# Mutational analysis of a nanobody against a DUF4326 protein

The target was a bacterial DUF4326 domain-containing protein: MPKRVQLKRTKGWKKPPECVVVARPTVFGNPWSLKDATASGLFTPEGAAEICVNEFRAWLTRDQSLPICRESEILVRLKSRRDELLKHLPELKGRDLACWCPEGSPCHADVLLEMANRE

The starting nanobody, numbered sequentially along its chain, was: QVQLQESGGGLVQAGGSLRLSCAASGSTSGLRYTGWYRQAPGKQRELLASIYYGGYIHYADSVKDRFTISRDNAKNTVYLQINSLKPEDTAVYYCNSVTLYGPWDYDPYWGQGTQVTVSS

Predicted structure:
Amino acid sequence: MPKRVQLKRTKGWKKPPECVVVARPTVFGNPWSLKDATASGLFTPEGAAEICVNEFRAWLTRDQSLPICRESEILVRLKSRRDELLKHLPELKGRDLACWCPEGSPCHADVLLEMANRE
Amino acid sequence: QVQLQESGGGLVQAGGSLRLSCAASGSTSGLRYTGWYRQAPGKQRELLASIYYGGYIHYADSVKDRFTISRDNAKNTVYLQINSLKPEDTAVYYCNSVTLYGPWDYDPYWGQGTQVTVSS
Repeated sequence: MPKRVQLKRTKGWKKPPECVVVARPTVFGNPWSLKDATASGLFTPEGAAEICVNEFRAWLTRDQSLPICRESEILVRLKSRRDELLKHLPELKGRDLACWCPEGSPCHADVLLEMANRE
Repeated sequence: QVQLQESGGGLVQAGGSLRLSCAASGSTSGLRYTGWYRQAPGKQRELLASIYYGGYIHYADSVKDRFTISRDNAKNTVYLQINSLKPEDTAVYYCNSVTLYGPWDYDPYWGQGTQVTVSS
């Protein structure tokens, strides 16, 4: 079963060759940034992480989470980015996905694992 | 625009309980997050509890055994049940709800507050 793999910077650690990186700046990166959510001052770090993942999920499913289009340029960019991600999503089928998120923490890679391996 | 109205405050004896309500009206479909805060005179506003659409809930350590946050989605209302009240819980309690439009394009909305006064 495909799983998450945590990217590490420790000496000697190597990404498994069959593993696909889904962190930024890849096409699979989450536009809802934990850094930006945390910088807002409105959310706890834990809440920010959950919000980022849940908004990513809503964005990629047919149940859109963007009920108000405030700026058309942002909406167009998000739609284009979503289409590009979905175009490449089949490449993830059966593959382990690598991201920086600590094991057990909310991560957009879980959303991608679900969607890419659904049939 | 979203309007928030807090209610349920009042005067209560130590050991008592209240249920605070944060009712949202207006353009509420974009709301994703509500936090309950309080501010006592001369003190900084502090976060007590928060709830994200989809059920994620966080509590400040100082209140997690006594306070419970919940949401009635059909009524666009977030509640804070505050139990075992102490004189140090005396404050104005505020709700803050946030509309998310996209990656960190958002509007926070604040209610006017409801006073909770706990007598010994």

All structures and binding outcomes described here were predicted computationally, and none was measured.

## The CDR3 loop and target R70

The first mutant combined Y101K, P103F and W104Y in CDR3 and was predicted to diminish binding greatly. In the parent sequence, Y101 lay against target I68 and R70, P103 against target P31, W32 and L78, and W104 against a patch including target W32, F43 and I51. The mutant could not be placed reliably, and no single mutation could be blamed.

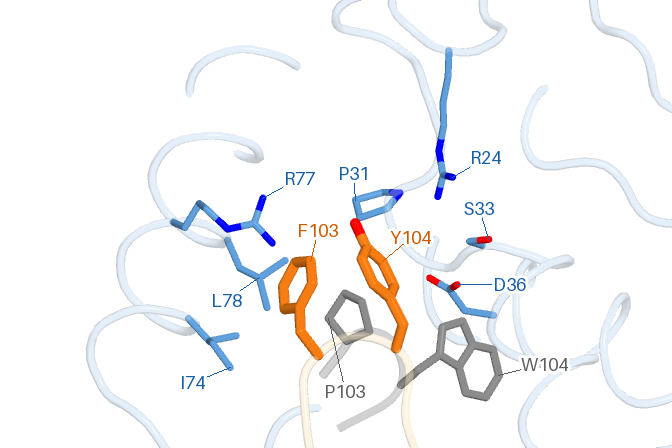
W104Y and P103F are overlaid on the parent pose near target P31, S33 and L78, with old side chains gray, new ones orange and target residues blue. Here and below, any dashes link polar atoms that lie close in one sampled model; the text goes by what most predictions agree on, which may be fewer bonds.

Pairing H58L in CDR2 with Y101E in CDR3 came out behind in the prediction. The original rings had touched target T44 and target I68 and R70, respectively. Glutamate might have complemented that arginine, but no dependable binding mode emerged.

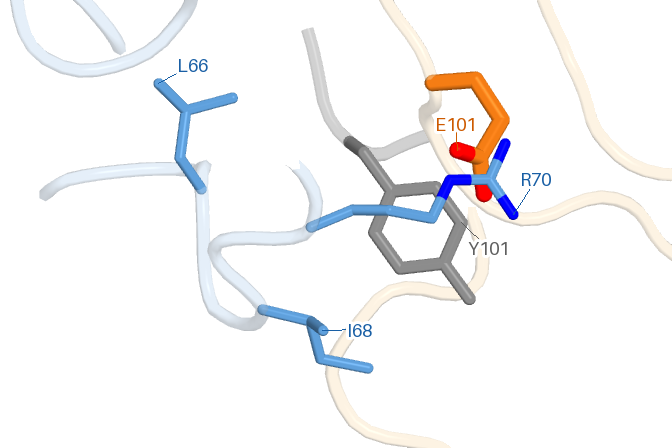
Y101E is overlaid on the parent pose beside target L66, I68 and R70.

## Contacts around target F43, N54 and R70

Y33A in CDR1 left predicted binding about the same and was not kept. Alanine retained the contact with target F43 but not I51, and the nanobody shifted, suggesting that the large ring was dispensable.

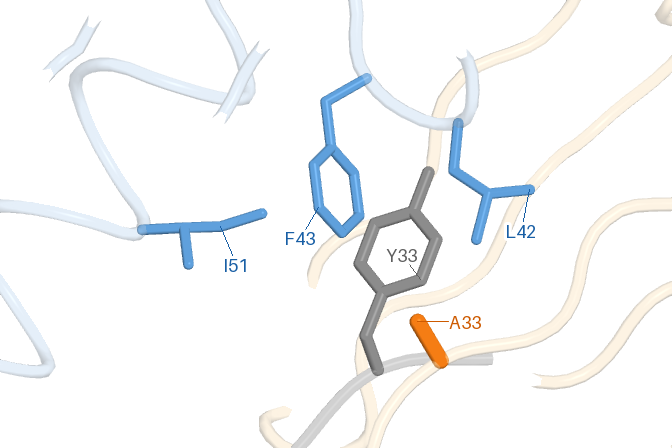
Y33A is shown with target L42, F43 and I51.

G30Y in CDR1 and G54T in CDR2 were together predicted to boost binding, and both entered the parent sequence. Neither glycine had made a steady contact. Y30 now grazed target P67, while T54 rested on target helix residues E50 and N54. The neighbouring binder residue Y53 also gained contact with target I51 and a hydrogen bond to target N54. Fuller coverage of the helix may have helped, although the mutations were not separated here.

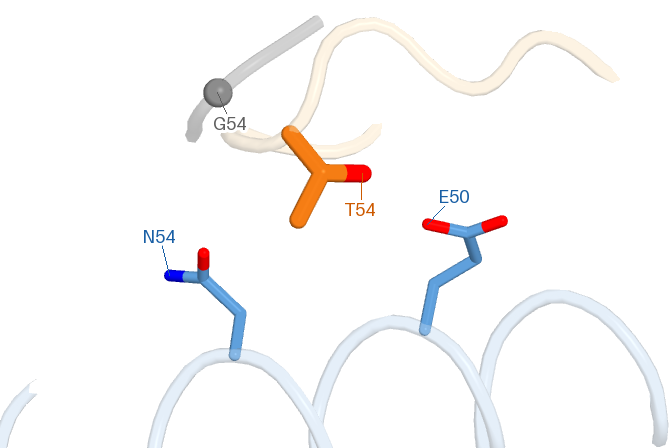
G54T is shown with target E50 and N54.

The CDR3 mutant Y101R came out far behind in the prediction. Tyrosine had lain against target R70, whereas arginine only brushed target I74. The salt bridge from binder D105 to target R70 disappeared, as did the new contacts of binder Y53. Repulsion between the arginines was a plausible cause.

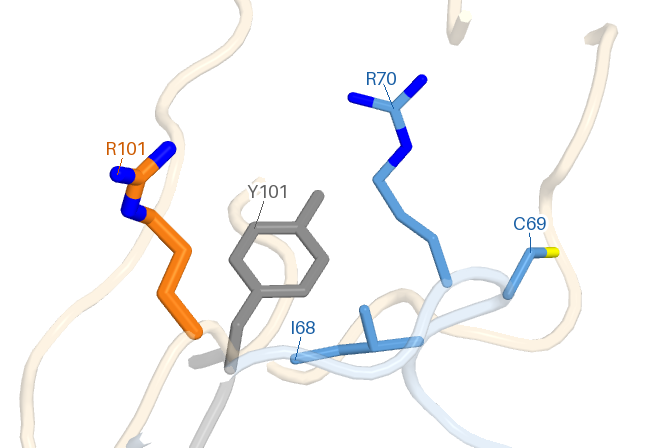
Y101R is shown with target I68, C69 and R70.

A large loss of binding was predicted for L100W with Y101S, both in CDR3. The parent residues had contacted target E55 and R70, respectively. Added bulk at one site or the missing ring at the other could have been responsible, but the modelled complex was too uncertain to tell.

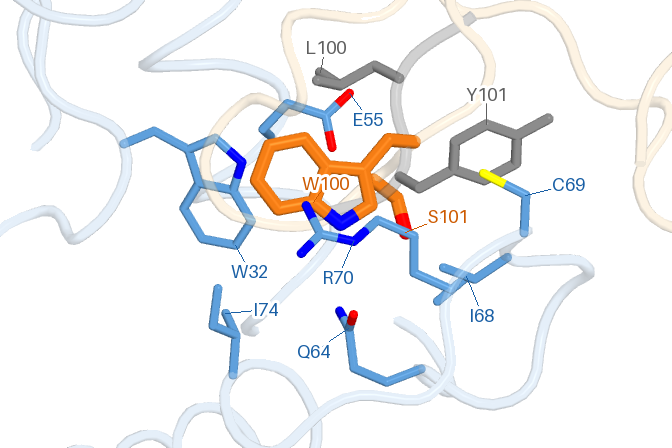
L100W and Y101S are shown with target W32, E55, I68 and R70.

Y33N in CDR1 came out ahead in the prediction and was carried forward. Asparagine touched target F43 as tyrosine had, while binder T54 gained contact with target I51 and binder R32 lost its salt bridge to target E55. A compact polar side chain may have suited the site, but these contacts did not clearly explain the gain.

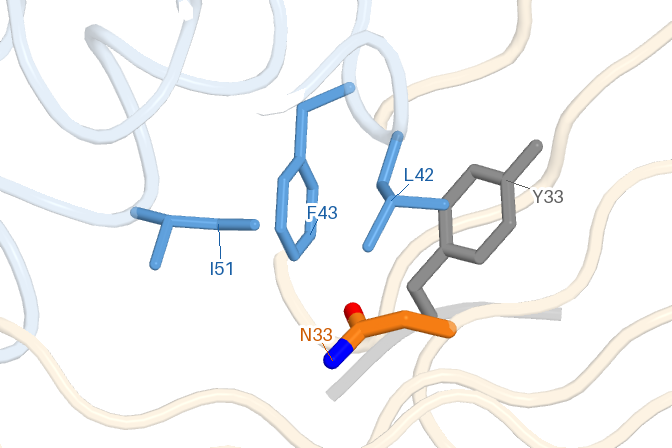
Y33N is shown with target L42, F43 and I51.

S29L, also in CDR1, was predicted to diminish binding sharply. Serine had made no persistent contact, and the mutant had no reliable placement, leaving the loss unexplained.

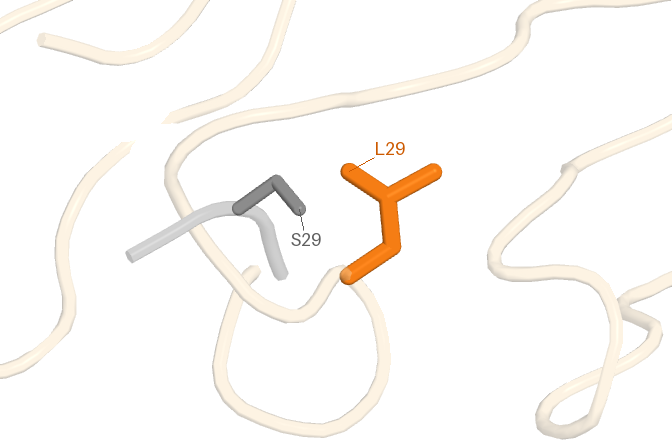
S29L is overlaid on the parent pose, with no target residue near enough to draw.

Combining L31I in CDR1 with T99A and D107E in CDR3 was predicted to boost binding, and this mutant became the parent sequence. None of the new residues contacted the target steadily, and the salt bridges from binder D105 and D107 to target R70 were lost. Instead, binder S29 and Y30 settled against target P67, with Y30 also reaching R70. The benefit may therefore have come indirectly, through loop shape.

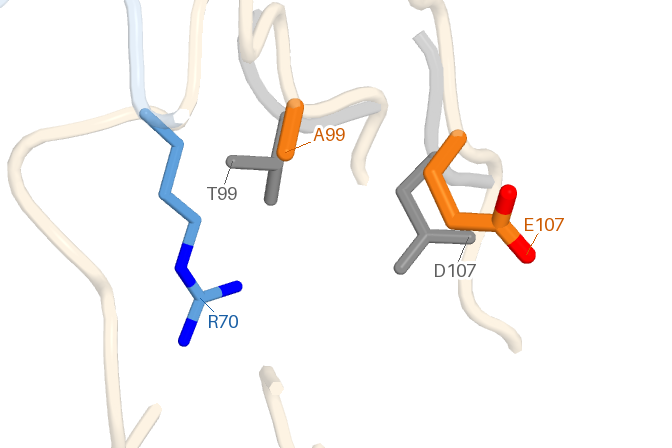
D107E and T99A are shown with target R70.

## CDR2, CDR3 and the target helix and loops

Y53F in CDR2 with Y101W in CDR3 fell far behind in the prediction. Tryptophan preserved the packing and backbone hydrogen bond with target R70. Phenylalanine stayed against target I51 and N54 but lost target L66 and the hydrogen bonds to N54 and E55, and CDR1 lost contacts too. The missing hydroxyl was a reasonable suspect, although its effect was not isolated.

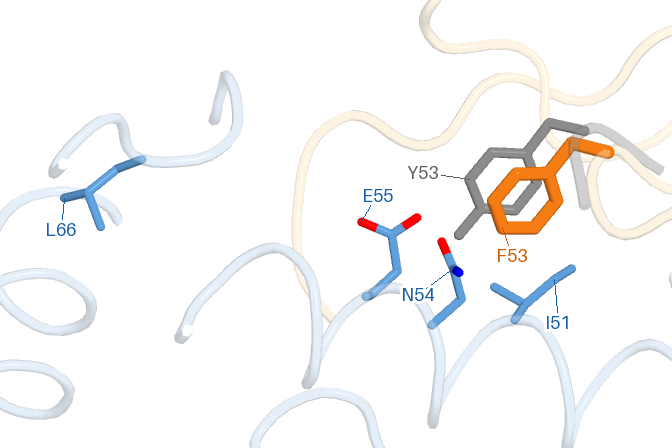
Y53F is shown with target I51, N54, E55 and L66.

The CDR2 mutation Y56H made little difference to predicted binding and was not adopted. Tyrosine had covered target E46, G47 and E50, whereas histidine reached only E50. A new hydrogen bond from binder Y52 to target T44 may have compensated.

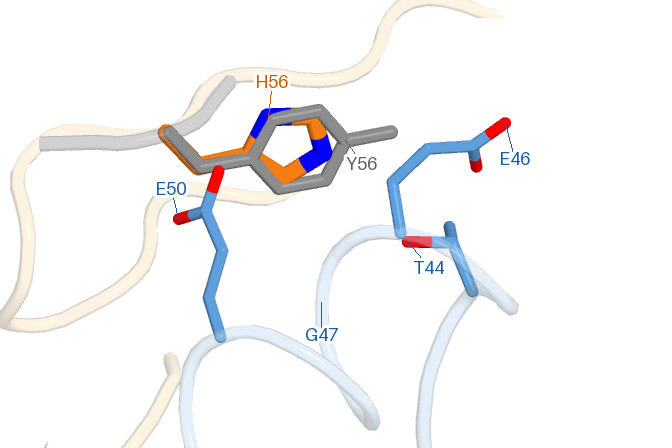
Y56H is shown with target T44, E46, G47 and E50.

G102I in CDR3 was predicted to diminish binding severely. Glycine had skimmed target W32, I68 and C69. Isoleucine instead met target I74, while CDR1 lost contacts with target L66, P67 and R70. A branched side chain probably fitted poorly where glycine had allowed a close approach or a tight turn.

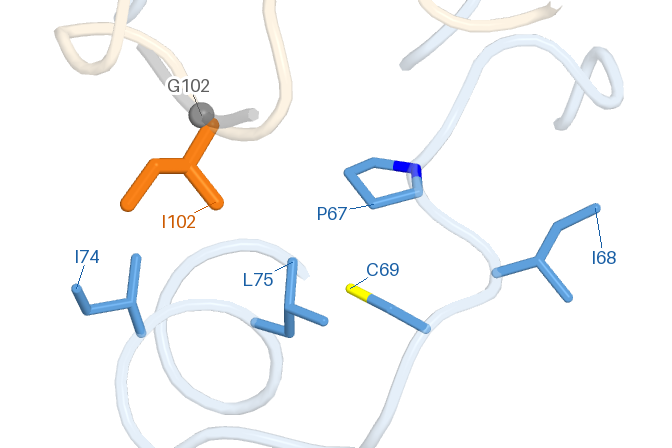
G102I is shown with target I68, C69 and I74.

The mutant carrying Y52A in CDR2 with G102K and Y106K in CDR3 came out far behind in the prediction. In its different pose, A52 kept only target F43, losing G47, I51 and the hydrogen bond to the T44 backbone. K102 met target D36, and K106 gave up the tyrosine's contacts with target A37, L42 and F43. Removing aromatic cover from this hydrophobic patch probably contributed.

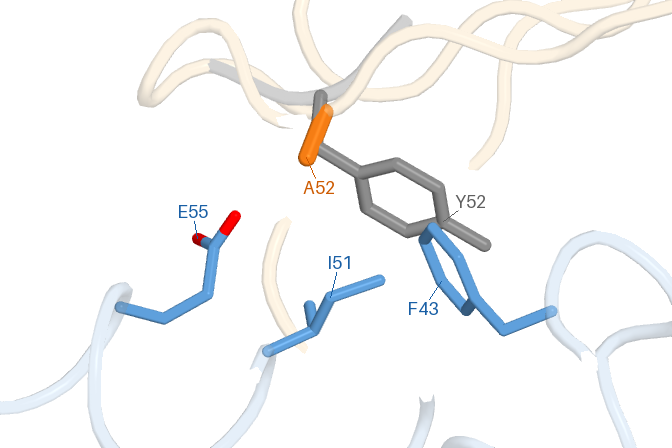
Y52A is shown near target F43, I51 and E55, with the parent overlaid on the new pose.

With Y101H in CDR3, predicted binding was essentially unchanged, and tyrosine was retained. Histidine kept both the packing and the backbone hydrogen bond with target R70, suggesting that a smaller flat ring could serve.

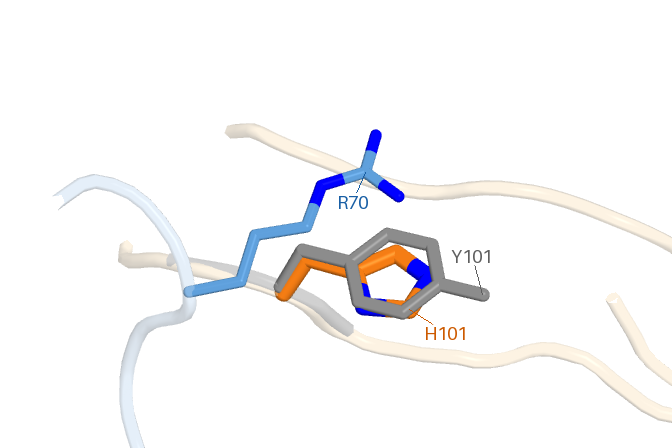
Y101H is shown with target R70.

## The target surface from L42 to E55

Together, N33E in CDR1 and T54G in CDR2 were predicted to diminish binding greatly. Glutamate still touched target F43, but glycine lost the threonine's hydrogen bond to target E50 and scarcely reached N54. The nanobody shifted, and binder Y53 lost its contact with target I51 and its hydrogen bond to target N54.

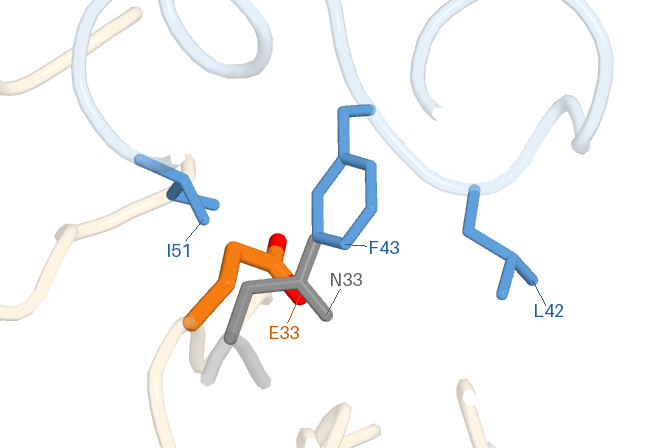
N33E is shown with target L42, F43 and I51.

Y52F in CDR2 came out behind in the prediction. The ring still lay against target F43, G47 and I51 but could no longer hydrogen-bond to the target T44 backbone. Because only the hydroxyl was removed, that bond appeared to matter.

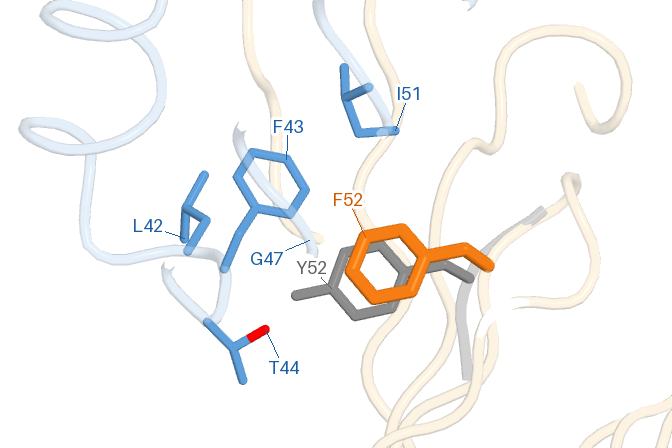
Y52F is shown with target F43, T44, G47 and I51.

Diminished binding was predicted for H58S in CDR2 with L100V in CDR3. Serine made only glancing contact with target T44, where histidine had rested, while valine maintained the contact with target E55. CDR1 contacts were also rearranged, and either shortened side chain could have been the cause.

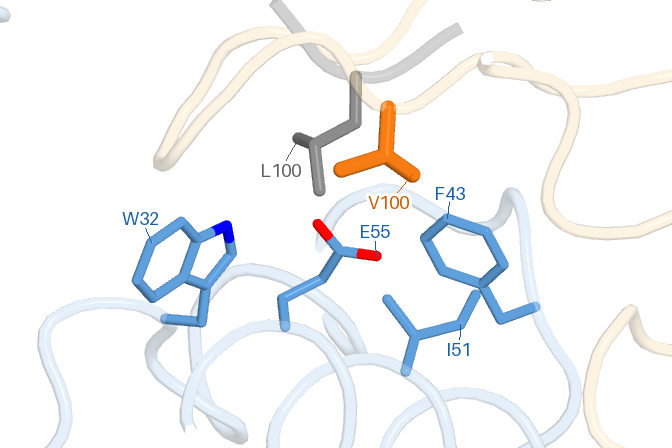
L100V is shown with target W32, F43, I51 and E55.

T54G alone came out level in the prediction, and the parent sequence kept its CDR2 threonine. Glycine lost the hydrogen bond to target E50 and only skirted E50 and N54, so those interactions seemed dispensable. This implicated N33E, alone or in combination, in the earlier loss, perhaps because it placed a charge against hydrophobic target F43.

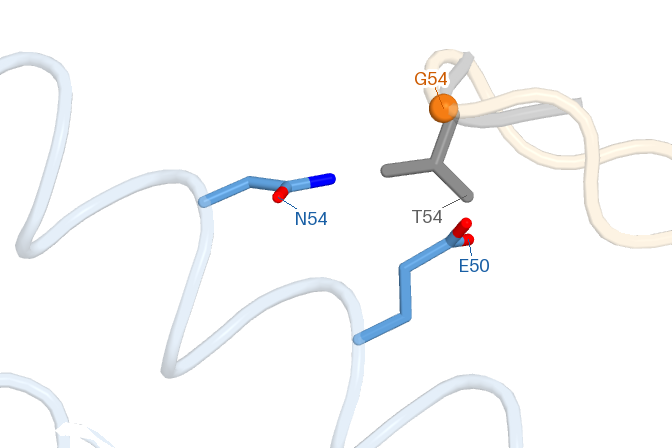
T54G is shown with target E50 and N54.

Y52W in CDR2 with V98L in CDR3 was predicted to diminish binding steeply. Tryptophan lost target G47 and the bond to the target T44 backbone, while leucine kept target F43 but lost L42. The pose shifted and CDR1 shed contacts, consistent with crowding by one or both larger residues.

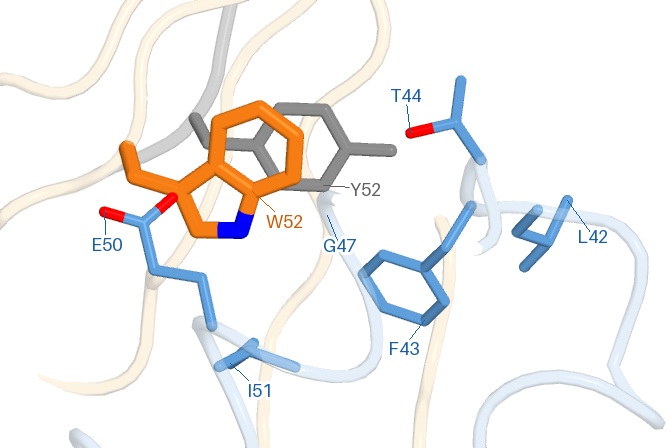
Y52W is shown with target L42, F43, T44, G47 and I51.

## The interface as a whole

The best design carried G30Y, L31I, Y33N, G54T, T99A and D107E. It came out far ahead of the starting nanobody in the prediction, with a confidently modelled interface.

Its sequence was: QVQLQESGGGLVQAGGSLRLSCAASGSTSYIRNTGWYRQAPGKQRELLASIYYTGYIHYADSVKDRFTISRDNAKNTVYLQINSLKPEDTAVYYCNSVALYGPWDYEPYWGQGTQVTVSS

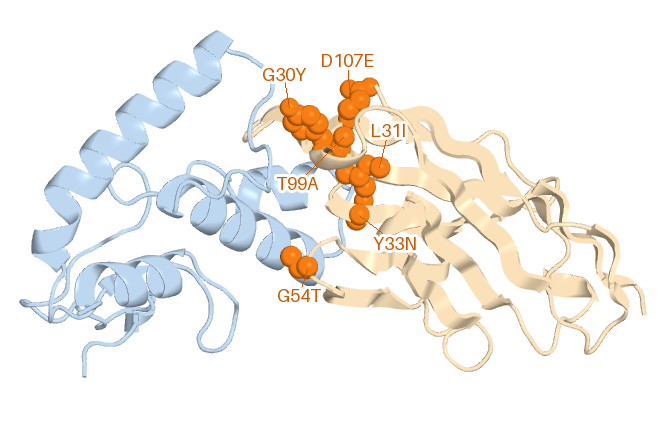
The whole final complex is shown with the target pale blue, the binder pale orange and the side chains that differ from the start as orange spheres.

The predictions favored CDR2 tyrosines that combined packing with hydrogen bonding: Y52 over target F43, T44 and I51, and probably Y53 at target N54 and E55. In CDR3, they favored tyrosine or histidine at 101 against target R70, followed by glycine at 102. Binder V98 and Y106 covered target L42 and F43, and binder P103 met target W32, although these positions were changed only in combination. In CDR1, the preferred design placed a compact, neutral asparagine at 33 beside target F43, S29 and Y30 against target P67, and R32 in a salt bridge with target E55.

Binder positions 54 and 56 tolerated smaller residues, and salt bridges to target R70 were not required. The predictions argued against arginine at 101, bulk at 102, leucine at 29, loss of the hydroxyl at 52 and, less directly, negative charge at 33.